# Designing a minibinder against a DUF370 protein

The target is a DUF370 domain-containing protein from Bacillaceae.

Target sequence: MYLHIGEEVMVRASKVIAIFDRRLLQSDWRANLPEAAQKSIKNISKHDVKSVVITEQTIYLSPLASTTLKKRMDASLEDLLN

Starting binder sequence: MSVNELILEKVKEKYGEKMEEIMEILLEYAVEPEFQDENGNIIVLGLKEENGKYRGTVLDKDGNVADEEIDDEEFLDELISNFVDRMMRAFQ

Folding the sequences together gives this model.
């Protein structure tokens, strides 16, 4: 099962650790991260960043709202139930 | 204890107070934390605590999906510990 997180980027849903609301971007979250984690941040948005997606390999700055990403995850679960 | 409190307690225990402070910032804005057993064979979404009981949507590798009570304390600890370890590995 794959989650499209913006542009041409797809991640395996099982590799997602958590999705974060855009309000995280207004905090000092990046400055508090270990240096290695800061280097793993990949901005995939061409314009506004609307969410943060932490995966096992990469921390993505995504152009899609966290509510959009949550809806995509929930829709995948509904497909499995049907 | 809330699921966030369990996470923070585990972070403090295994990784220290500084990492607990960072995790507290992140958890305030977390929308879809994904919990897994040690091997990634079981995924739990929407894990929450109500009146001392824990529940979540459990997805297994065979595609079975069910809303279940998580009443095995060792399994709950496994879910929390593995989430914490996965997050900390992402920071390395």
């Amino acid at each position: 099962m794959y989650l499209h997180i913006g542009e041409e980027v797809m991640v395996r849903a099982s590799k997602v650790i958590a999705i974060f609301d855009r309000r995280l971007l207004q905090s000092d979250w990046r400055a508090n991260l270990p240096e290695a984690a800061q280097k793993s941040i990949k901005n995939i948005s061409k314009h506004d960043v609307k969410s943060v997606v932490i995966t096992e390999q990469t921390i993505y700055l995504s152009p899609l709202a966290s509510t959009t990403l949550k809806k995509r995850m929930d829709a995948s679960l509904e497909d499995l139930l049907n | 204890m809330s699921v966030n409190e369990l996470i923070l307690e585990k972070v403090k225990e295994k990784y220290g107070e500084k990492m607990e402070e960072i995790m507290e910032i992140l958890l305030e804005y977390a929308v879809e934390p994904e919990f897994q057993d040690e091997n990634g064979n079981i995924i739990v979404l929407g894990l929450k605590e109500e009146n001392g009981k824990y529940r979540g949507t459990v997805l297994d590798k065979d595609g079975n999906v069910a809303d279940e009570e998580i009443d095995d304390e060792e399994f709950l600890d496994e879910l929390i510990s593995n989430f914490v370890d996965r997050m900390m590995r992402a920071f390395q």

All structures and outcomes here are computed predictions for the interface, not measurements.

## Helices 2 and 3 of the binder

The first design makes the mutation Y29Q in helix 2. Binder Y29 lies against target R23 and L24, and its backbone hydrogen-bonds to that of target D21. This design is predicted to bind far worse than the start, which remains the current lead. Q29 keeps those contacts and even adds a hydrogen bond to R23. The likely problem is that a slim, polar side chain cannot replace the broad surface of an aromatic ring.

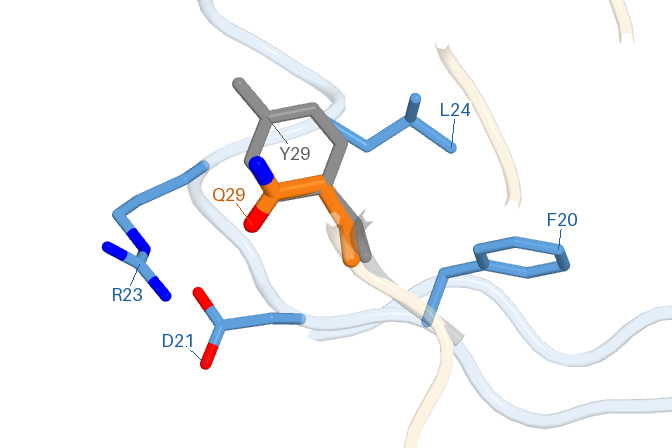
Y29Q beside target F20, D21, R23 and L24, with the old side chain in gray, the new one in orange and target residues in blue. Here and below, any dashes link polar atoms that lie close in one sampled model; the text goes by what most predictions agree on, which may be fewer bonds.

The next design combines Y29P with I25A, changing the same tyrosine and an isoleucine that only grazes the target around L24, W29 and N32. It comes out far behind in the prediction. No reliable bound arrangement emerges, so there are no new contacts to read. Proline lacks a backbone NH and may distort the helix, but its effect cannot be separated from that of I25A.

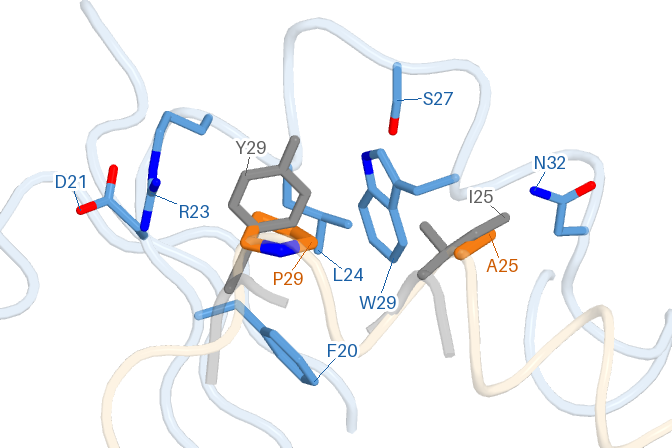
Y29P and I25A, with target F20, D21, R23, L24, S27, W29 and N32.

In helix 3, S81D replaces a serine that makes no consistent contact with the target. The mutation is predicted to be harmless, but offers no gain and is not kept. D81 also stays clear of the target, which probably explains why the added charge is tolerated.

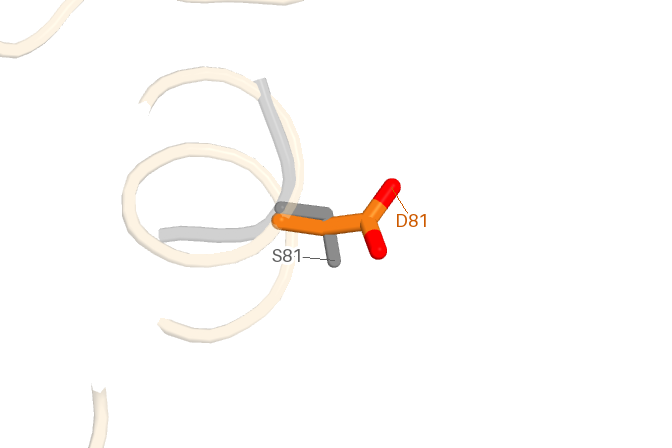
S81D, with no target residue near enough to draw.

Nearby, F83L changes a phenylalanine that rests on target I17. It is predicted to weaken binding greatly. L83 only brushes I17, and the contacts of binder V31 and E32 shift as well. Leucine is still hydrophobic, but it seems to lack the reach needed to fill this space.

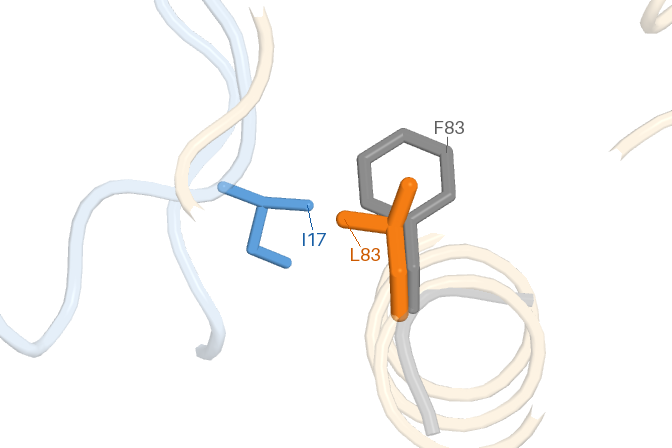
F83L next to target I17.

Back in helix 2, L26Y alters a leucine nestled against target F20, L24 and W29. The design comes out about level in the prediction, and the current lead stays. Y26 retains those partners, reaches target I54 and hydrogen-bonds to the backbone of W29, while binder F91 loses its packing against target A37. This hydrophobic patch apparently accepts a ring, although the extra contacts bring no net benefit.

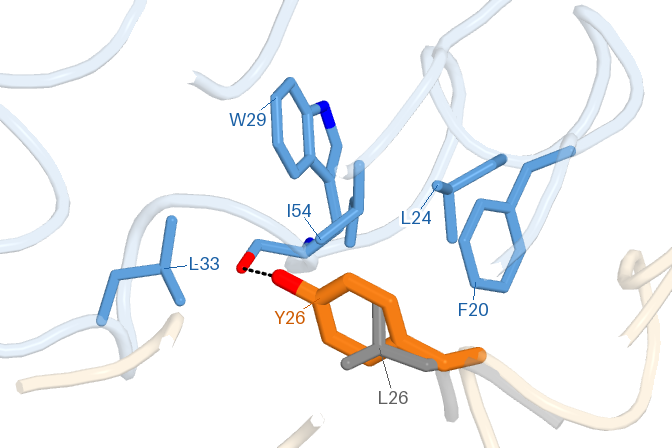
L26Y among target F20, L24, W29, L33 and I54.

## The paired strand and its flanks

V31W falls in strand 1, where binder V31 pairs backbone to backbone with target I19 and touches target D21, S66 and K70. The design is predicted to bind much worse. W31 keeps the pairing and trades D21 for target T67, but neighboring binder E32 loses its hold on I19. The bulky indole probably unsettles a strand to which a small, branched valine is well suited.

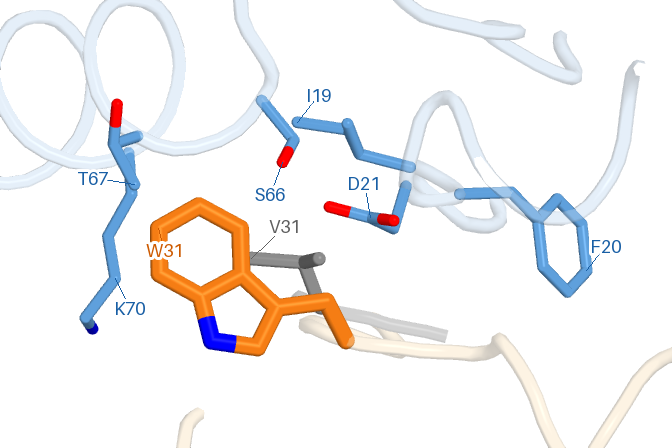
V31W with target I19, F20, D21, S66, T67 and K70.

Another design pairs Y29E, at the tyrosine covering target R23 and L24, with L45V, at a strand 2 leucine touching target L77. Together they are predicted to be very harmful. E29 forms a salt bridge with R23 but also brings its negative charge close to target D21, and the shorter V45 loses steady contact with the target. Either mutation could be responsible. A new salt bridge always has to be weighed against the other charges nearby and the packing given up.

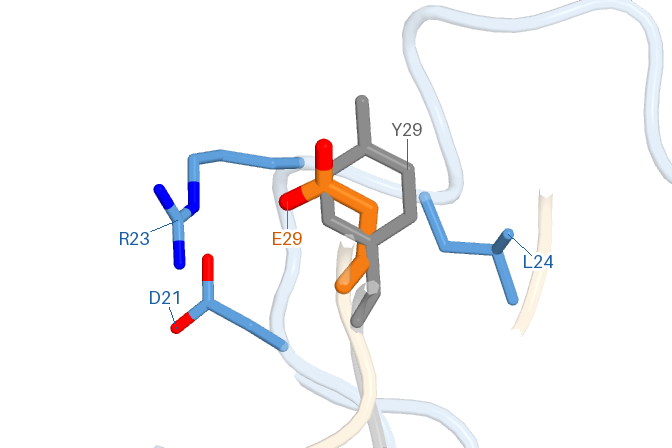
Y29E beside target D21, R23 and L24.

## Where the helices meet target E56 and W29

R86Q and A90L come together in helix 3. Binder R86 hydrogen-bonds to the backbone of target S14 and V16, lies against target I17 and forms a salt bridge with target E56. Binder A90 only skims the surface around target I54 and E56. The design falls far behind the current lead in the prediction. Q86 retains just the I17 contact, and L90 gains no firm packing despite its size. Loss of the arginine's polar network is a plausible cause, though the leucine may contribute.

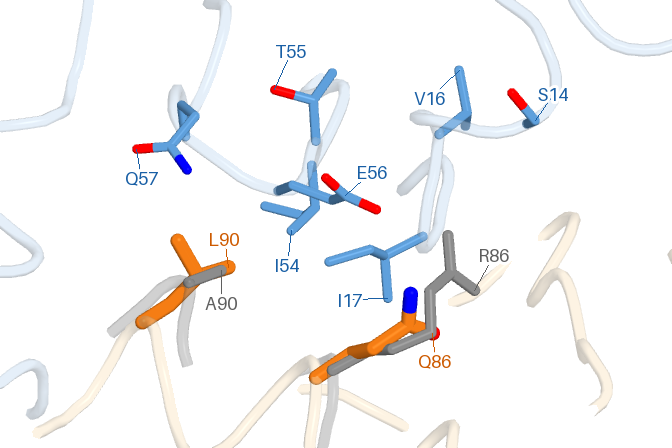
R86Q and A90L, with target S14, V16, I17, I54, T55, E56 and Q57.

R86K changes that same arginine alone, exchanging one positive side chain for another. It is predicted to weaken binding sharply. K86 still touches target I17 and makes the salt bridge with target E56, but the hydrogen bonds to the S14 and V16 backbone disappear. Charge alone therefore seems insufficient. Arginine's flat guanidinium group can donate hydrogen bonds across a wider span than lysine's amine, and this site appears to need that geometry.

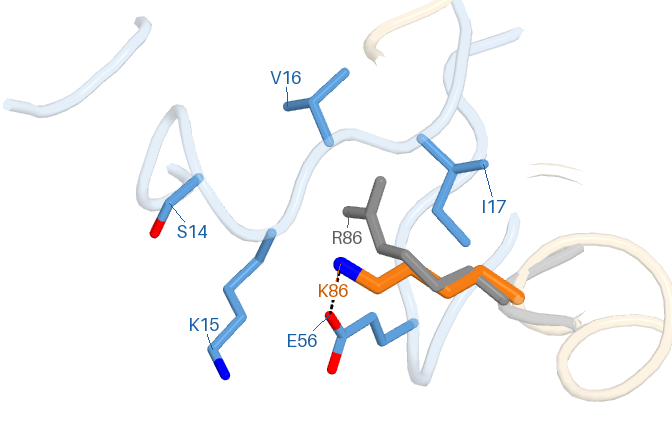
R86K with target S14, K15, V16, I17 and E56.

In helix 2, I22Y replaces an isoleucine that sits against target N32. This design is predicted to bind far worse. Y22 adds contact with target L33 and a hydrogen bond to the backbone of target W29, but binder L26 loses its packing on W29. The large ring may win its own contacts by crowding out those of a neighbor.

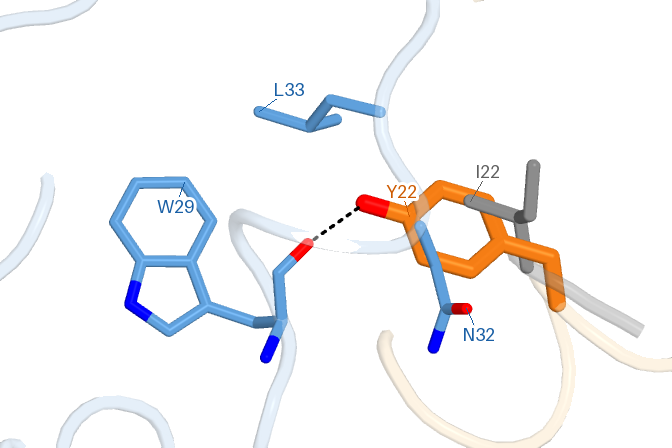
I22Y near target W29, N32 and L33.

The following design joins L26R, at the leucine facing target F20, L24 and W29, with R86Q, at the arginine linking target S14, V16 and E56. The pair is predicted to be severely harmful, and the binder cannot be placed on the target with any confidence. A charge in a hydrophobic patch and a lost hydrogen-bond network are both plausible causes, and this design cannot distinguish them.

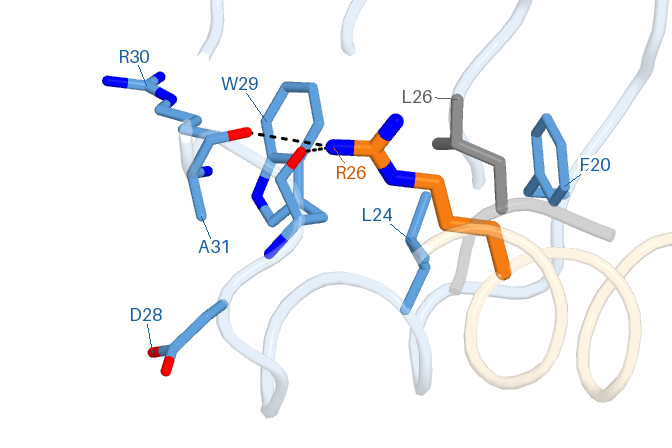
L26R with target F20, L24, D28, W29, R30 and A31.

## The loop after strand 1 and the helix surfaces

E34Q is made with the starting sequence still the current lead. Binder E34 sits in a loop, touching target S14 and V16 and sharing a backbone hydrogen bond with target I17. The mutation is predicted to strengthen binding, and this design becomes the current lead. Q34 keeps the backbone bond, packs against V16 and I17, and adds hydrogen bonds to the backbone of target A13 and V16. The likely reason is that glutamine, though shaped much like glutamate, can donate hydrogen bonds to backbone carbonyls, which a charged carboxylate cannot do.

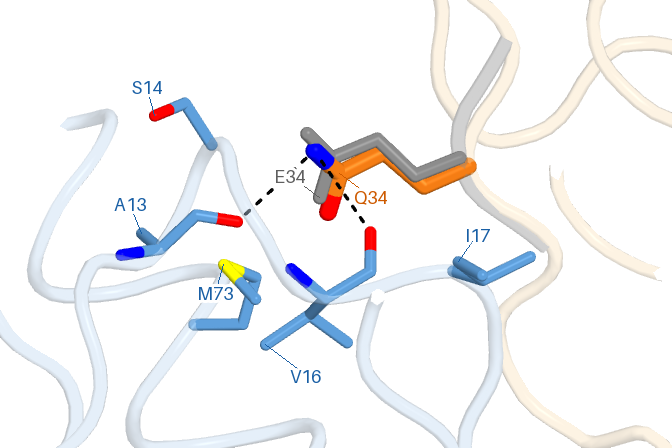
E34Q with target A13, S14, V16, I17 and M73.

On top of E34Q come I22L and A90V, changing the isoleucine against target N32 and the alanine that skims target I54 and E56. The design comes out ahead in the prediction, so both mutations join the current lead. L22 touches target L33 as well as N32, and V90 settles against target I54, E56 and I59. Meanwhile, binder Q34 loses its contacts with target V16, and binder F91 its backbone bond to target A37. Better hydrophobic packing probably outweighs these losses, but neither mutation is tested alone, so the credit belongs to the pair.

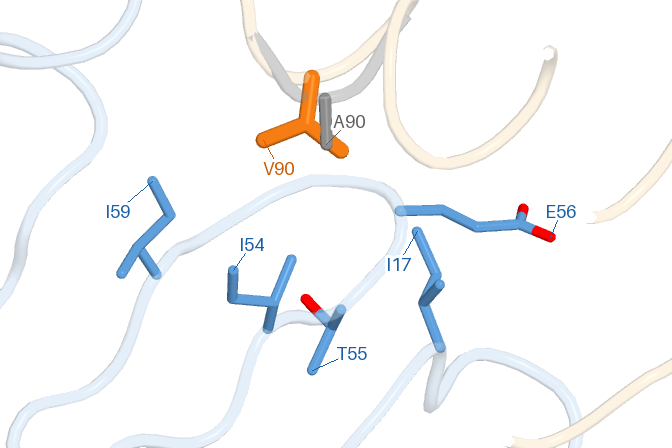
A90V with target I17, I54, T55, E56 and I59.

Q34N then shortens the loop glutamine, which in the current lead hydrogen-bonds to the backbone of target A13 and I17. Predicted binding is about unchanged, so Q34 stays. N34 makes the same bonds, adds one to the backbone of target V16, and packs against V16 and I17. The similar showing of glutamine and asparagine suggests that the neutral amide matters more than its exact reach.

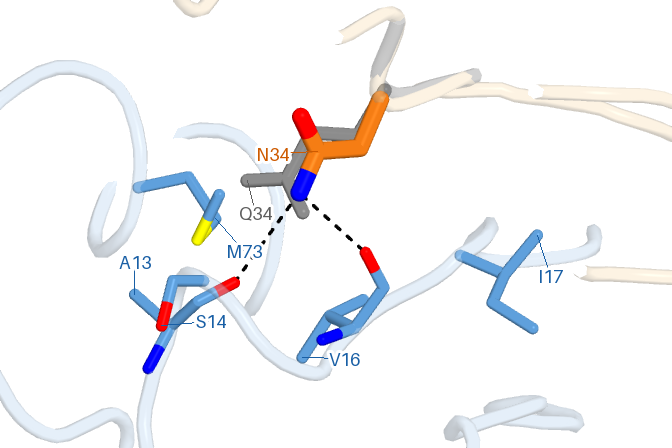
Q34N with target A13, S14, V16, I17 and M73.

## The binder's strands and the rim of the interface

V31F and E32W change adjacent residues in strand 1. Binder V31 provides the backbone pairing with target I19, while binder E32 leans on I19 and lies near the like-charged target D74. The design is predicted to bind much worse than the current lead. The pairing slips by a residue: W32 now bonds to I19, and binder A30 takes over from Y29 in bonding to target D21. F31 ends up against target F20, and W32 also touches target K70. The large rings probably do not fit the original alignment, and removing the charge near D74 does not compensate.

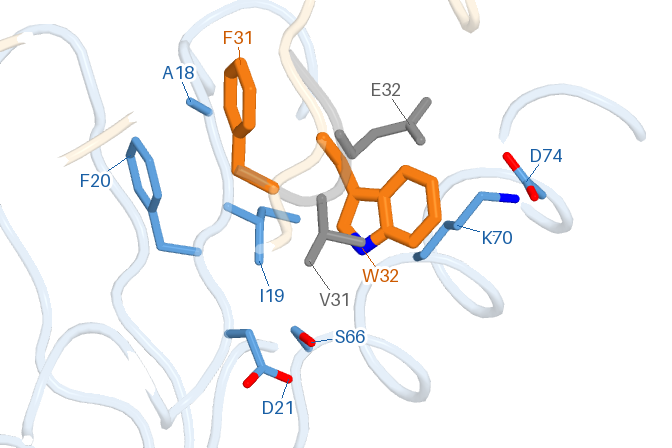
V31F and E32W, with target A18, I19, F20, D21, S66, K70 and D74.

M19S and I43M alter a helix 2 methionine resting on target P34 and a strand 2 isoleucine resting on target S14. The combination is predicted to weaken binding greatly and is not kept. S19 has no lasting contact with the target, and M43 only just reaches S14. Serine is probably too short, and flexible methionine may fit less snugly than isoleucine, but their shares of the loss are unknown.

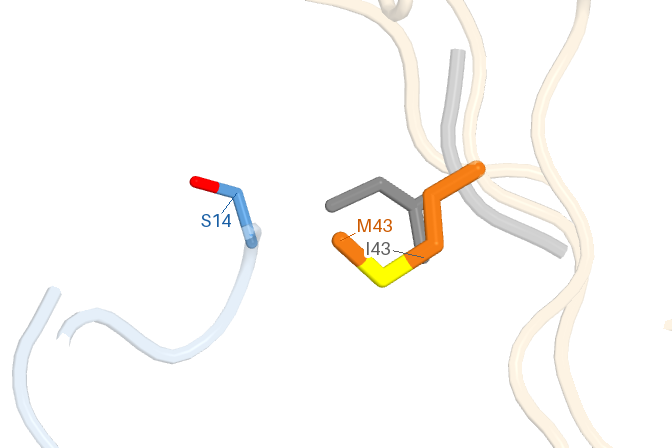
I43M beside target S14.

## The interface as a whole

The best design overall carries I22L, E34Q and A90V. It is predicted to bind far better than the start, and its interface is modelled with confidence.

Final binder sequence: MSVNELILEKVKEKYGEKMEELMEILLEYAVEPQFQDENGNIIVLGLKEENGKYRGTVLDKDGNVADEEIDDEEFLDELISNFVDRMMRVFQ

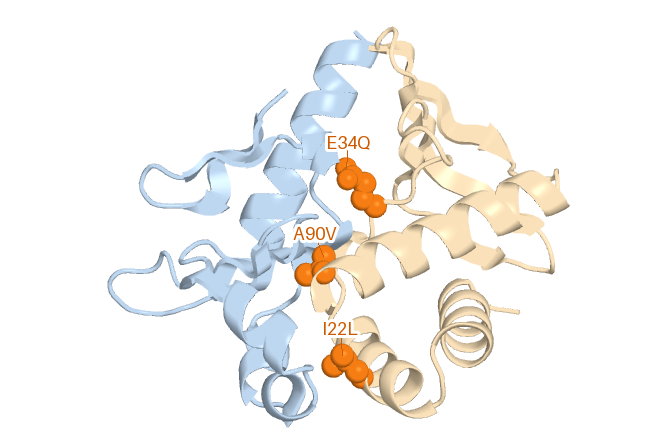
The whole final complex, with the target in pale blue, the binder in pale orange and the side chains that differ from the start as orange spheres.

The predictions favor a binder that satisfies the target's backbone from A13 to D21. Binder positions 29, 31 and 34 bond through their own backbone to target D21, I19 and I17, respectively. Side-chain donors complete the pattern: a neutral amide, glutamine or asparagine, at binder 34, and arginine at binder 86, which also pairs with target E56.

Around these bonds, the predictions favor well-fitted hydrophobic side chains on the binder: tyrosine at 29 over target R23 and L24, compact valine at 31, phenylalanine at 83 on target I17, and leucine or tyrosine at 26. Leucine at 22 and valine at 90 are favored as a pair. Binder M19, I43 and L45 look worth keeping, though that evidence comes only from combined mutations.

The changes to avoid, by these predictions, are large rings at binder 22 or 31, replacing the rings at 29 or 83 with smaller side chains, and lysine in place of R86. An added hydrogen bond or salt bridge is not expected to rescue a mutation that disturbs the packing around it.